Mutating an antibody Fv against a Zobellviridae coil containing protein

The target is the coil containing protein from unclassified Zobellviridae, or possibly one domain of it: MNQRQLKKLLGRLESGYLDAMIERHTKAGSKPSTIAKFTDQRTKAEEYKNQLADDASHKAHLDSTRPVRLKAAATKMRNTMANQERPRKKDLNE

The starting Fv, with each chain numbered sequentially, is: VH: EVQLQQSGVELVRAGSSVKMSCKASGYTFTKHYLNWVKQRPGQGLEWIGYNNIKKGKTAYNEKFKGKTTLTVDKSSSTAYMQLRSLTSEDSAVYFCARGITEVLPFFLAYWGQGTTLTVSS VL: DIQMTQIPSSLSASLGDRVSISCRASQDIKGYLNWYQQKPDGTIKLLIYFANTLKSGVPSRFSGSGSGTDYSLTISNLEQEDIATYFCQQSYKKIVTFGGGTKLEIK

Computed backbone of the complex, before any changes:
Amino acid sequence: MNQRQLKKLLGRLESGYLDAMIERHTKAGSKPSTIAKFTDQRTKAEEYKNQLADDASHKAHLDSTRPVRLKAAATKMRNTMANQERPRKKDLNE
Amino acid sequence: EVQLQQSGVELVRAGSSVKMSCKASGYTFTKHYLNWVKQRPGQGLEWIGYNNIKKGKTAYNEKFKGKTTLTVDKSSSTAYMQLRSLTSEDSAVYFCARGITEVLPFFLAYWGQGTTLTVSS
Amino acid sequence: DIQMTQIPSSLSASLGDRVSISCRASQDIKGYLNWYQQKPDGTIKLLIYFANTLKSGVPSRFSGSGSGTDYSLTISNLEQEDIATYFCQQSYKKIVTFGGGTKLEIK
Repeated sequence: MNQRQLKKLLGRLESGYLDAMIERHTKAGSKPSTIAKFTDQRTKAEEYKNQLADDASHKAHLDSTRPVRLKAAATKMRNTMANQERPRKKDLNE
Repeated sequence: EVQLQQSGVELVRAGSSVKMSCKASGYTFTKHYLNWVKQRPGQGLEWIGYNNIKKGKTAYNEKFKGKTTLTVDKSSSTAYMQLRSLTSEDSAVYFCARGITEVLPFFLAYWGQGTTLTVSS
Repeated sequence: DIQMTQIPSSLSASLGDRVSISCRASQDIKGYLNWYQQKPDGTIKLLIYFANTLKSGVPSRFSGSGSGTDYSLTISNLEQEDIATYFCQQSYKKIVTFGGGTKLEIK
């Protein structure tokens, strides 16, 4: 499933559509395949939401430490010609 | 991320009681059931019961009525299971588990790591 | 109560093999059949729900089939990480019941 499809599912999760469809079809005794379809969509949307939250927290941590890491890297480079603080290389796509 | 963190190993004497915990995070605790499952060494899984936390209701497998009490603390997002009058038959690993969605509470998608209980004579 | 009979109780297979585990319910469970994996360290995860729907993140070499009273789990192209005990479970009636488990070893 590509990122565009995951963003669409996240919209359906956030609006309450997926929860409503799962509840409706479960109560109606619909075919398991129908209930499973919406349940699968819901779990994928929630995992994507959690991944976005993890990425945001990691980026915030790297940004908050960036001045310290850059200063430490510059000092280390002057002394040993080595630069081993982790530059930000965070994957900005999911 | 949904996580269920269970309390540590318990070694207790026969005839006593024990209370173990399951702390939930990463979701709205009061919207979901929380289930408990027993696994004796070398044996399969037995469903014990659940708390319906939203409605404040508890249900038990008949086999475990009188042996177990399932409670919750909403303010700490923690569920508790108490076992009384312990015997060697109670020595097992106990799991807490949450359903995949609110309306599918017995599709156990999220599991704690288990609490090992050893009952000594 | 709905009794779940799981066969075999244990099996040994080679890397790359394809294996199947059988689960039979004492009455029609309408496709409300789930499969769980318990790793040697004791951790449990949901693999398949509603008989044939893979939980997100589960490798596609796992598949489920069946209806009514007869269900199966198939693992294709066995890998070392598939060493585990597998349980079926019905969620059709309020009294949840599990199969006896199948311990898979790889040689």

All structures here are predicted, and every verdict on binding is computed from their interfaces rather than measured.

The first design mutates heavy Ile100 to Thr. In the starting Fv, which serves as the working design, this CDR-H3 isoleucine rests against target Thr39 and Thr43. The mutation is expected to hurt badly, and the prediction no longer settles on a reliable binding pose. Threonine keeps the branch at the beta carbon but is smaller and carries a hydroxyl, so the likely problem is a loss of nonpolar surface against the target helix.

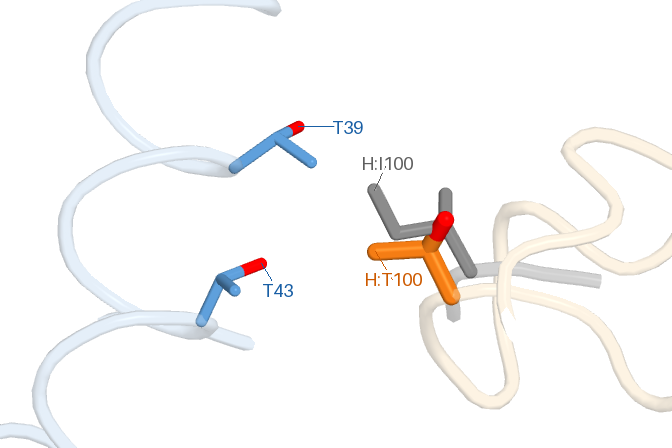
Heavy Ile100 to Thr beside target Thr39 and Thr43, with the old side chain in gray, the new one in orange and target residues in blue. In every panel, a dashed line is a polar contact in that particular model; the text counts only contacts that most of the models share.

Heavy Ile100 to Leu puts a different side chain by the same target threonines, Thr39 and Thr43. It too is expected to hurt, though less severely. Leucine holds on to target Thr39 but loses Thr43, and the Fv shifts on the target. Since leucine and isoleucine are isomers that branch at different carbons, shape appears to matter here as well as hydrophobicity.

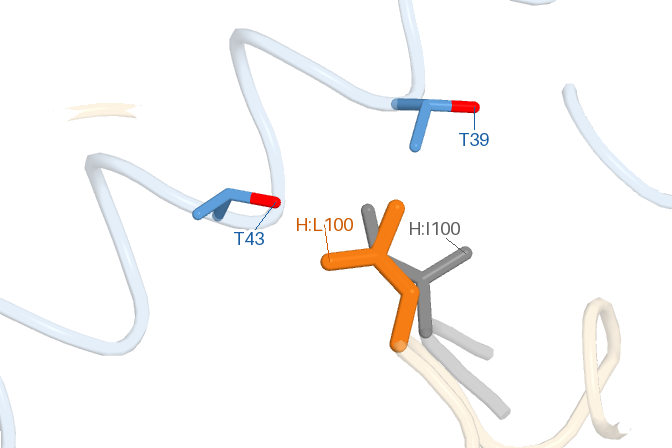
Heavy Ile100 to Leu, with target Thr39 and Thr43.

In CDR-L1, light Tyr32 to Met replaces a ring that only grazes target Pro32 and Ile35. This is expected to hurt a great deal. The Fv cannot be placed with confidence, so there are no new contacts to interpret. A flexible methionine may be unable to provide the support that a rigid tyrosine gives to the surrounding loops.

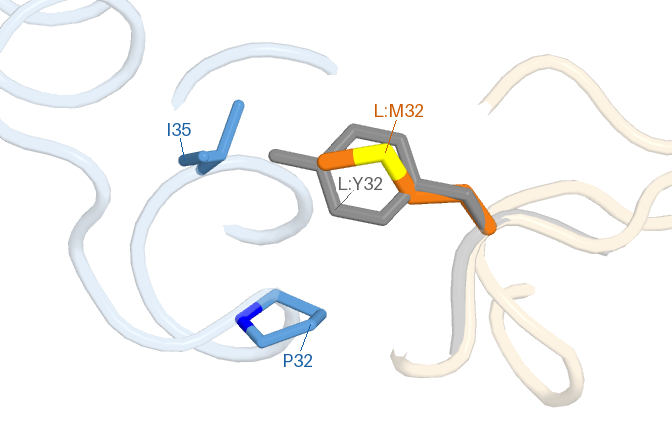
Light Tyr32 to Met, overlaid on the earlier design's pose, with target Pro32 and Ile35.

Heavy Leu104 to Ser alters a CDR-H3 residue in faint contact with target Ile22, Thr26, Ile35 and Thr39. The predicted harm is large, and no dependable pose emerges. The leucine probably covers a mostly nonpolar patch that a small, polar serine would leave open. Contacts that are individually slight may add up.

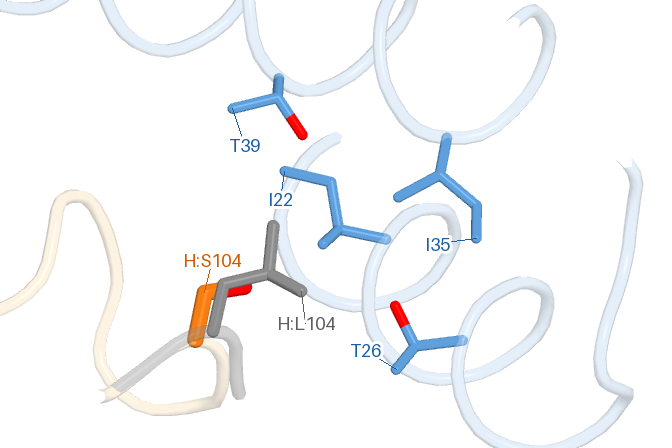
Heavy Leu104 to Ser, overlaid on the earlier design's pose, with target Ile22, Thr26, Ile35 and Thr39.

Light Tyr32 to Arg returns to the tyrosine that skims target Pro32 and Ile35. Arginine is expected to hurt severely, leaving the placement of the Fv uncertain. One plausible reason is that these nonpolar target residues offer nothing to satisfy a positive charge.

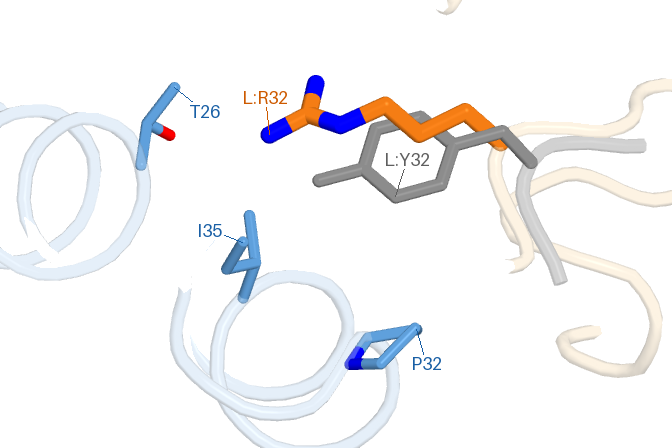
Light Tyr32 to Arg, with target Thr26, Pro32 and Ile35.

Light Tyr32 to Phe keeps the ring near target Pro32 and Ile35 and removes only its hydroxyl. Even this is expected to hurt badly, again with no trustworthy pose. Loss of the ring therefore cannot be the whole explanation at this position. Methionine, arginine and phenylalanine all lack the phenolic hydroxyl, which may help organize the binding site, although the target contacts do not show how.

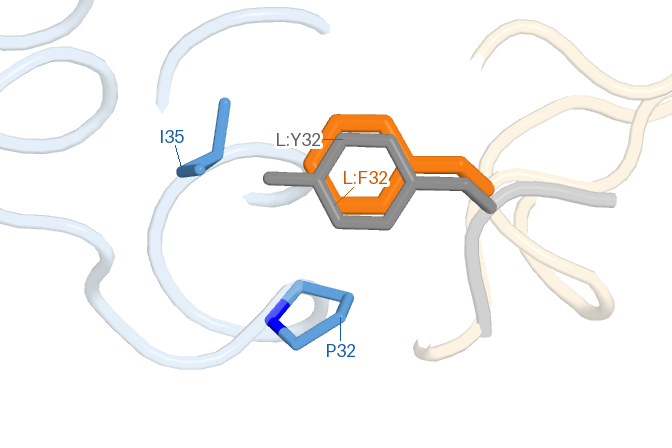
Light Tyr32 to Phe, with target Pro32 and Ile35.

The next design mutates heavy His32 to Phe in CDR-H1, where the histidine has no consistent contact with the target. The mutation is expected to help, and this becomes the working design. The phenyl ring lies against target Arg42 and the pose adjusts. Heavy Arg98 now forms a salt bridge with target Glu46 while also approaching the similarly charged target Arg42, and heavy Ile100 lets go of target Thr43. An aromatic face suits the long side chain of an arginine, but the benefit may come as much from the new pose and salt bridge as from the ring itself.

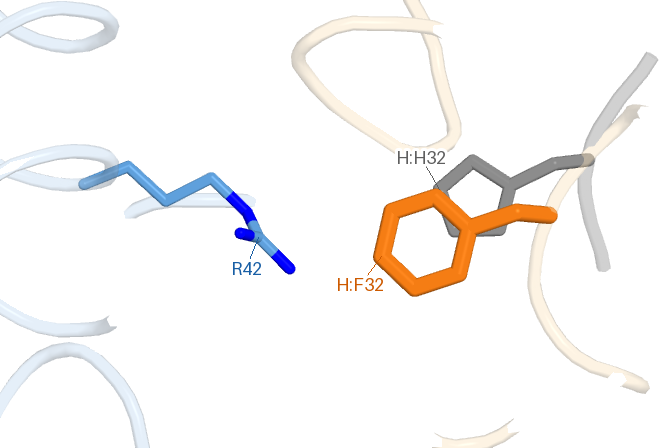
Heavy His32 to Phe, with target Arg42.

With heavy Phe32 in place, heavy Arg98 to His changes the CDR-H3 residue that pairs with target Glu46 and sits near target Arg42. It is expected to hurt greatly. Histidine makes no lasting contact with the target, and as the Fv moves, heavy Phe32 leaves target Arg42 while heavy Ile100 regains target Thr43. Histidine is shorter and mostly neutral, so the result suggests that the salt bridge holds the new pose and outweighs the nearby repulsion.

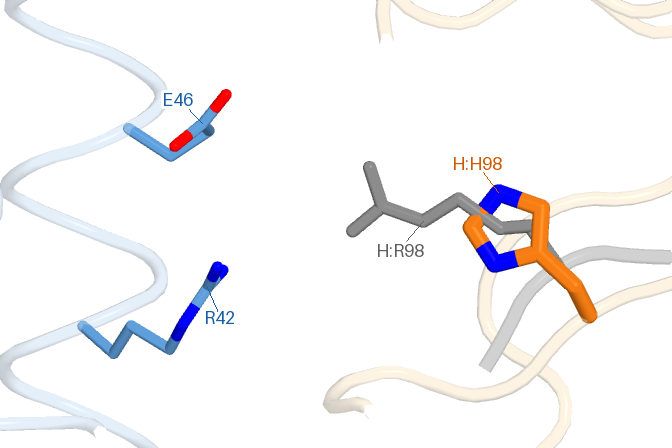
Heavy Arg98 to His, with target Arg42 and Glu46.

Heavy Ile100 to Leu now comes up in the new working design, where the isoleucine leans on target Thr39 alone. This time the expected harm is large. Leucine still touches target Thr39, so the contacts do not explain the loss, but a preference for isoleucine's shape would fit both backgrounds.

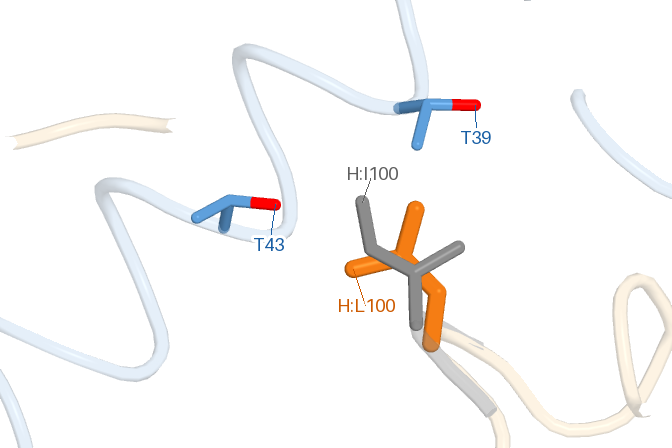
Heavy Ile100 to Leu, with target Thr39 and Thr43.

Further along CDR-H3, heavy Glu102 to Tyr replaces a negative charge that lies close to the negative target Asp19. Predicted binding is about the same, and the mutation is not kept. The tyrosine settles against target Asp19. Removing a repulsion might seem an easy gain, but this one may be screened by solvent or offset by something else the glutamate provides.

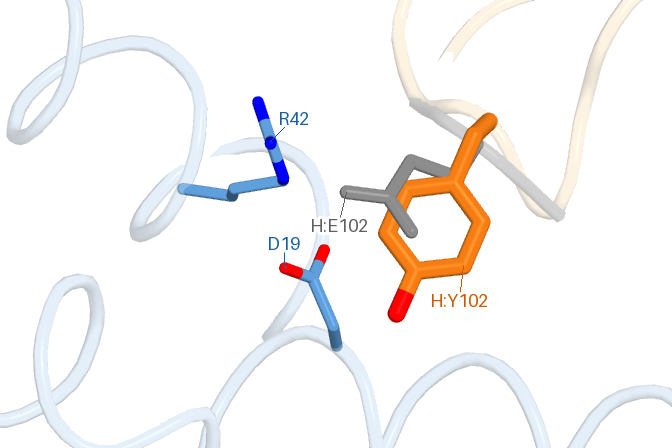
Heavy Glu102 to Tyr, with target Asp19 and Arg42.

Light Gly31 to Glu adds a side chain at a CDR-L1 position that just reaches target Pro32. It is expected neither to help nor to hurt, so glycine stays. The glutamate makes fuller contact with target Pro32, while heavy Phe32 loses its contact with target Arg42. The gain and loss may cancel, or neither may count for much.

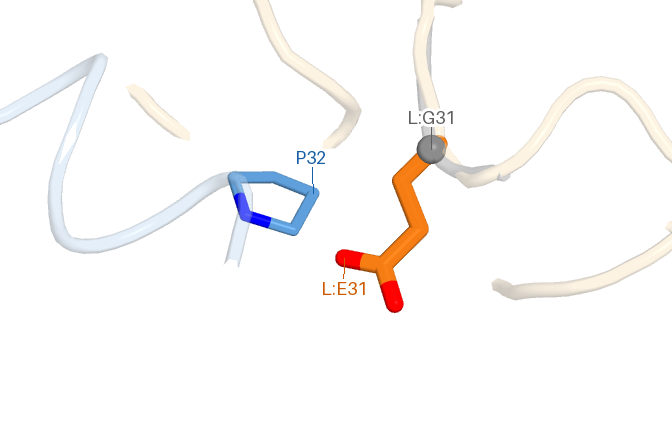
Light Gly31 to Glu, with target Pro32.

Light Tyr49 to Phe concerns a framework residue that lies across target Ala36 and Thr39 and hydrogen bonds to the backbone of target Asp40. The prediction is essentially unchanged, and the working design keeps its tyrosine. Phenylalanine gives up the hydrogen bond but touches target Ala36, Thr39 and Asp40. In contrast to light Tyr32, the ring seems sufficient here.

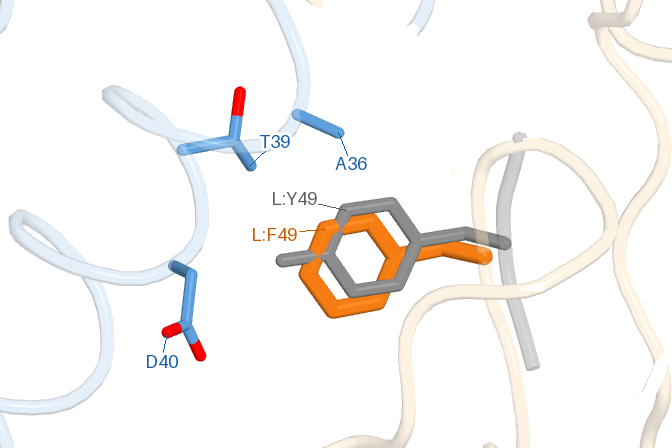
Light Tyr49 to Phe, with target Ala36, Thr39 and Asp40.

Next door in CDR-L2, light Phe50 to Trp enlarges a ring seated against target Pro32, Ile35 and Ala36. This is expected to hurt sharply, and the complex loses any well-defined pose. The phenyl ring probably fits this nonpolar patch closely, leaving too little room for an indole.

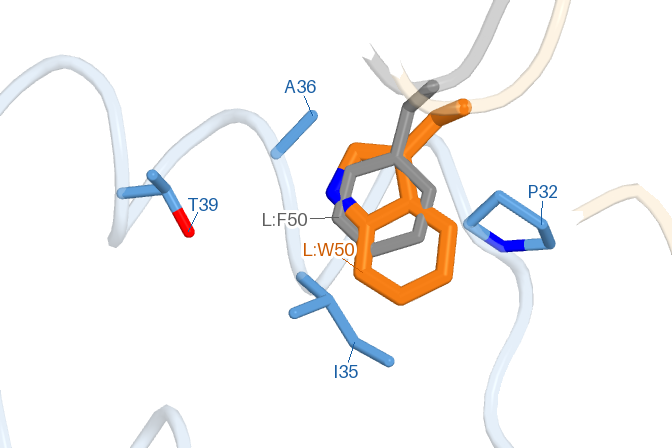
Light Phe50 to Trp, with target Pro32, Ile35, Ala36 and Thr39.

Light Lys30 to Phe exchanges a CDR-L1 lysine that brushes target Pro32 for an aromatic residue. Predicted binding suffers heavily. The phenylalanine makes the same marginal contact with target Pro32, so the contacts give no explanation. An effect on the shape or charge of the loop is possible.

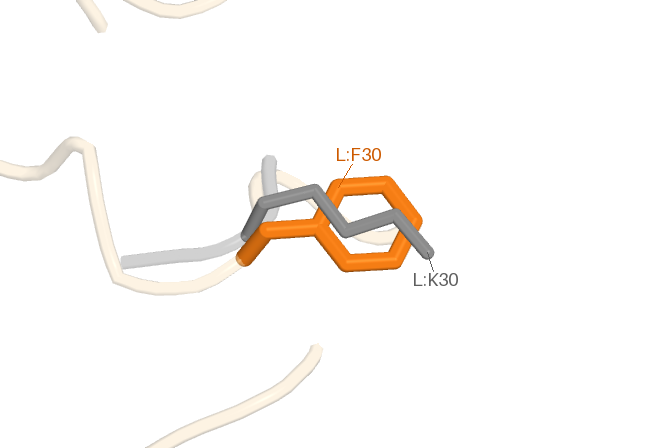
Close-up of light Lys30 to Phe, with no target residue near enough to draw.

In CDR-L3, light Ile95 to Pro changes a residue that has no regular contact with the target. It is expected to help, and it joins heavy Phe32 in the working design. The proline does not engage the target either, but CDR-H3 gains contacts: heavy Thr101 meets target Ile22 and Thr39, and the backbone of heavy Glu102 hydrogen bonds to target Asp19. Proline is common at this position in kappa light chains, where it shapes CDR-L3. A firmer light chain loop may in turn position the neighboring CDR-H3.

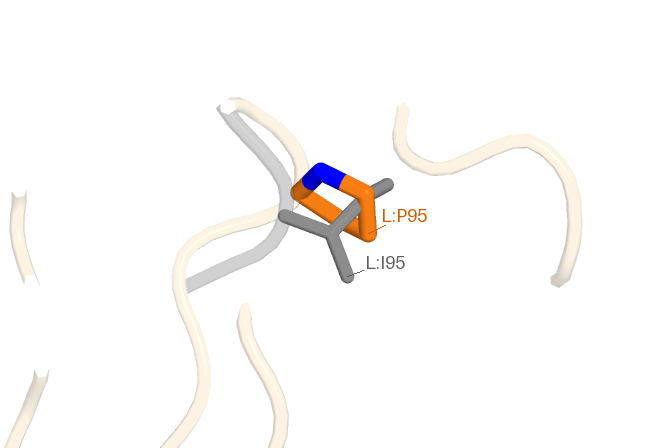
Close-up of light Ile95 to Pro, with no target residue near enough to draw.

Heavy Glu102 to Pro revisits a glutamate that now touches target Asp19 despite their like charges, hydrogen bonds to it through the backbone, and forms a salt bridge with target Arg42. The mutation is expected to make little difference and is not carried forward. Proline rests against target Asp19 and Arg42 without either polar bond. Elsewhere, heavy Thr101 loses target Thr39, and heavy Glu1 is no longer close to target Asp54. A stiffer loop and less repulsion may compensate for the lost interactions.

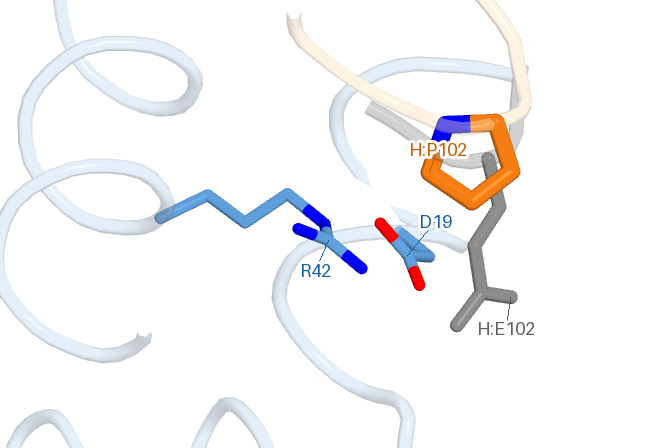
Heavy Glu102 to Pro, with target Asp19 and Arg42.

Heavy Lys57 to Glu reverses the charge of a CDR-H2 residue with no persistent partner on the target. The expected effect is neutral, so lysine remains. The glutamate finds no partner either, and the only change in contacts is that heavy Glu1 moves away from target Asp54. This position probably lies too far from the interface for its charge to matter.

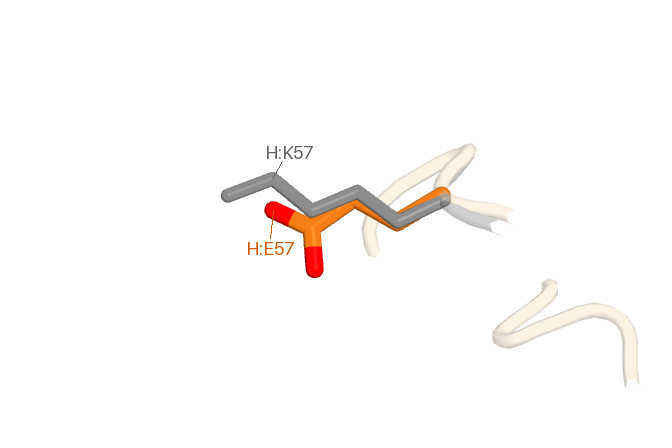
Close-up of heavy Lys57 to Glu, with no target residue near enough to draw.

The best design overall carries heavy His32 to Phe and light Ile95 to Pro. Its interface is modelled with confidence, and it is predicted to bind far better than the starting Fv.

Its sequence is: VH: EVQLQQSGVELVRAGSSVKMSCKASGYTFTKFYLNWVKQRPGQGLEWIGYNNIKKGKTAYNEKFKGKTTLTVDKSSSTAYMQLRSLTSEDSAVYFCARGITEVLPFFLAYWGQGTTLTVSS VL: DIQMTQIPSSLSASLGDRVSISCRASQDIKGYLNWYQQKPDGTIKLLIYFANTLKSGVPSRFSGSGSGTDYSLTISNLEQEDIATYFCQQSYKKPVTFGGGTKLEIK

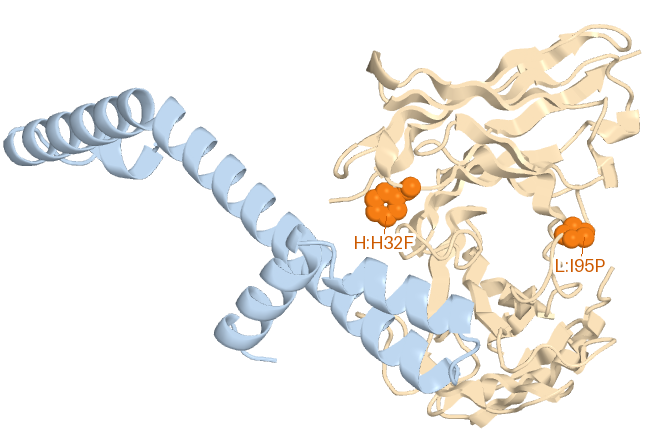
The whole final complex, with the target in pale blue, the Fv in pale orange, and the mutated side chains, heavy Phe32 and light Pro95, as orange spheres.

Against this target, the predictions favor closely fitted nonpolar side chains over the helical surface formed by target Ile22, Pro32, Ile35, Ala36 and Thr39. Heavy Ile100, heavy Leu104 and light Phe50 are each preferred to the replacements tried, and heavy Thr101 and Val103 add contacts whose importance is untested. Light position 49 accepts tyrosine or phenylalanine, whereas light position 32 favors tyrosine specifically.

Near target Arg42 and Glu46, the predictions favor phenylalanine at heavy position 32 and a salt-bridging arginine at heavy position 98. Behind the interface they favor proline at light position 95. Heavy positions 57 and 102 and light position 31 tolerate the mutations tried, with no expected gain.

The predictions argue against small polar residues at heavy positions 100 and 104, leucine in place of heavy Ile100, a larger ring at light position 50, and removal of the heavy Arg98 salt bridge. They also favor leaving light Lys30 and Tyr32 in place, however slight their contact with the target appears.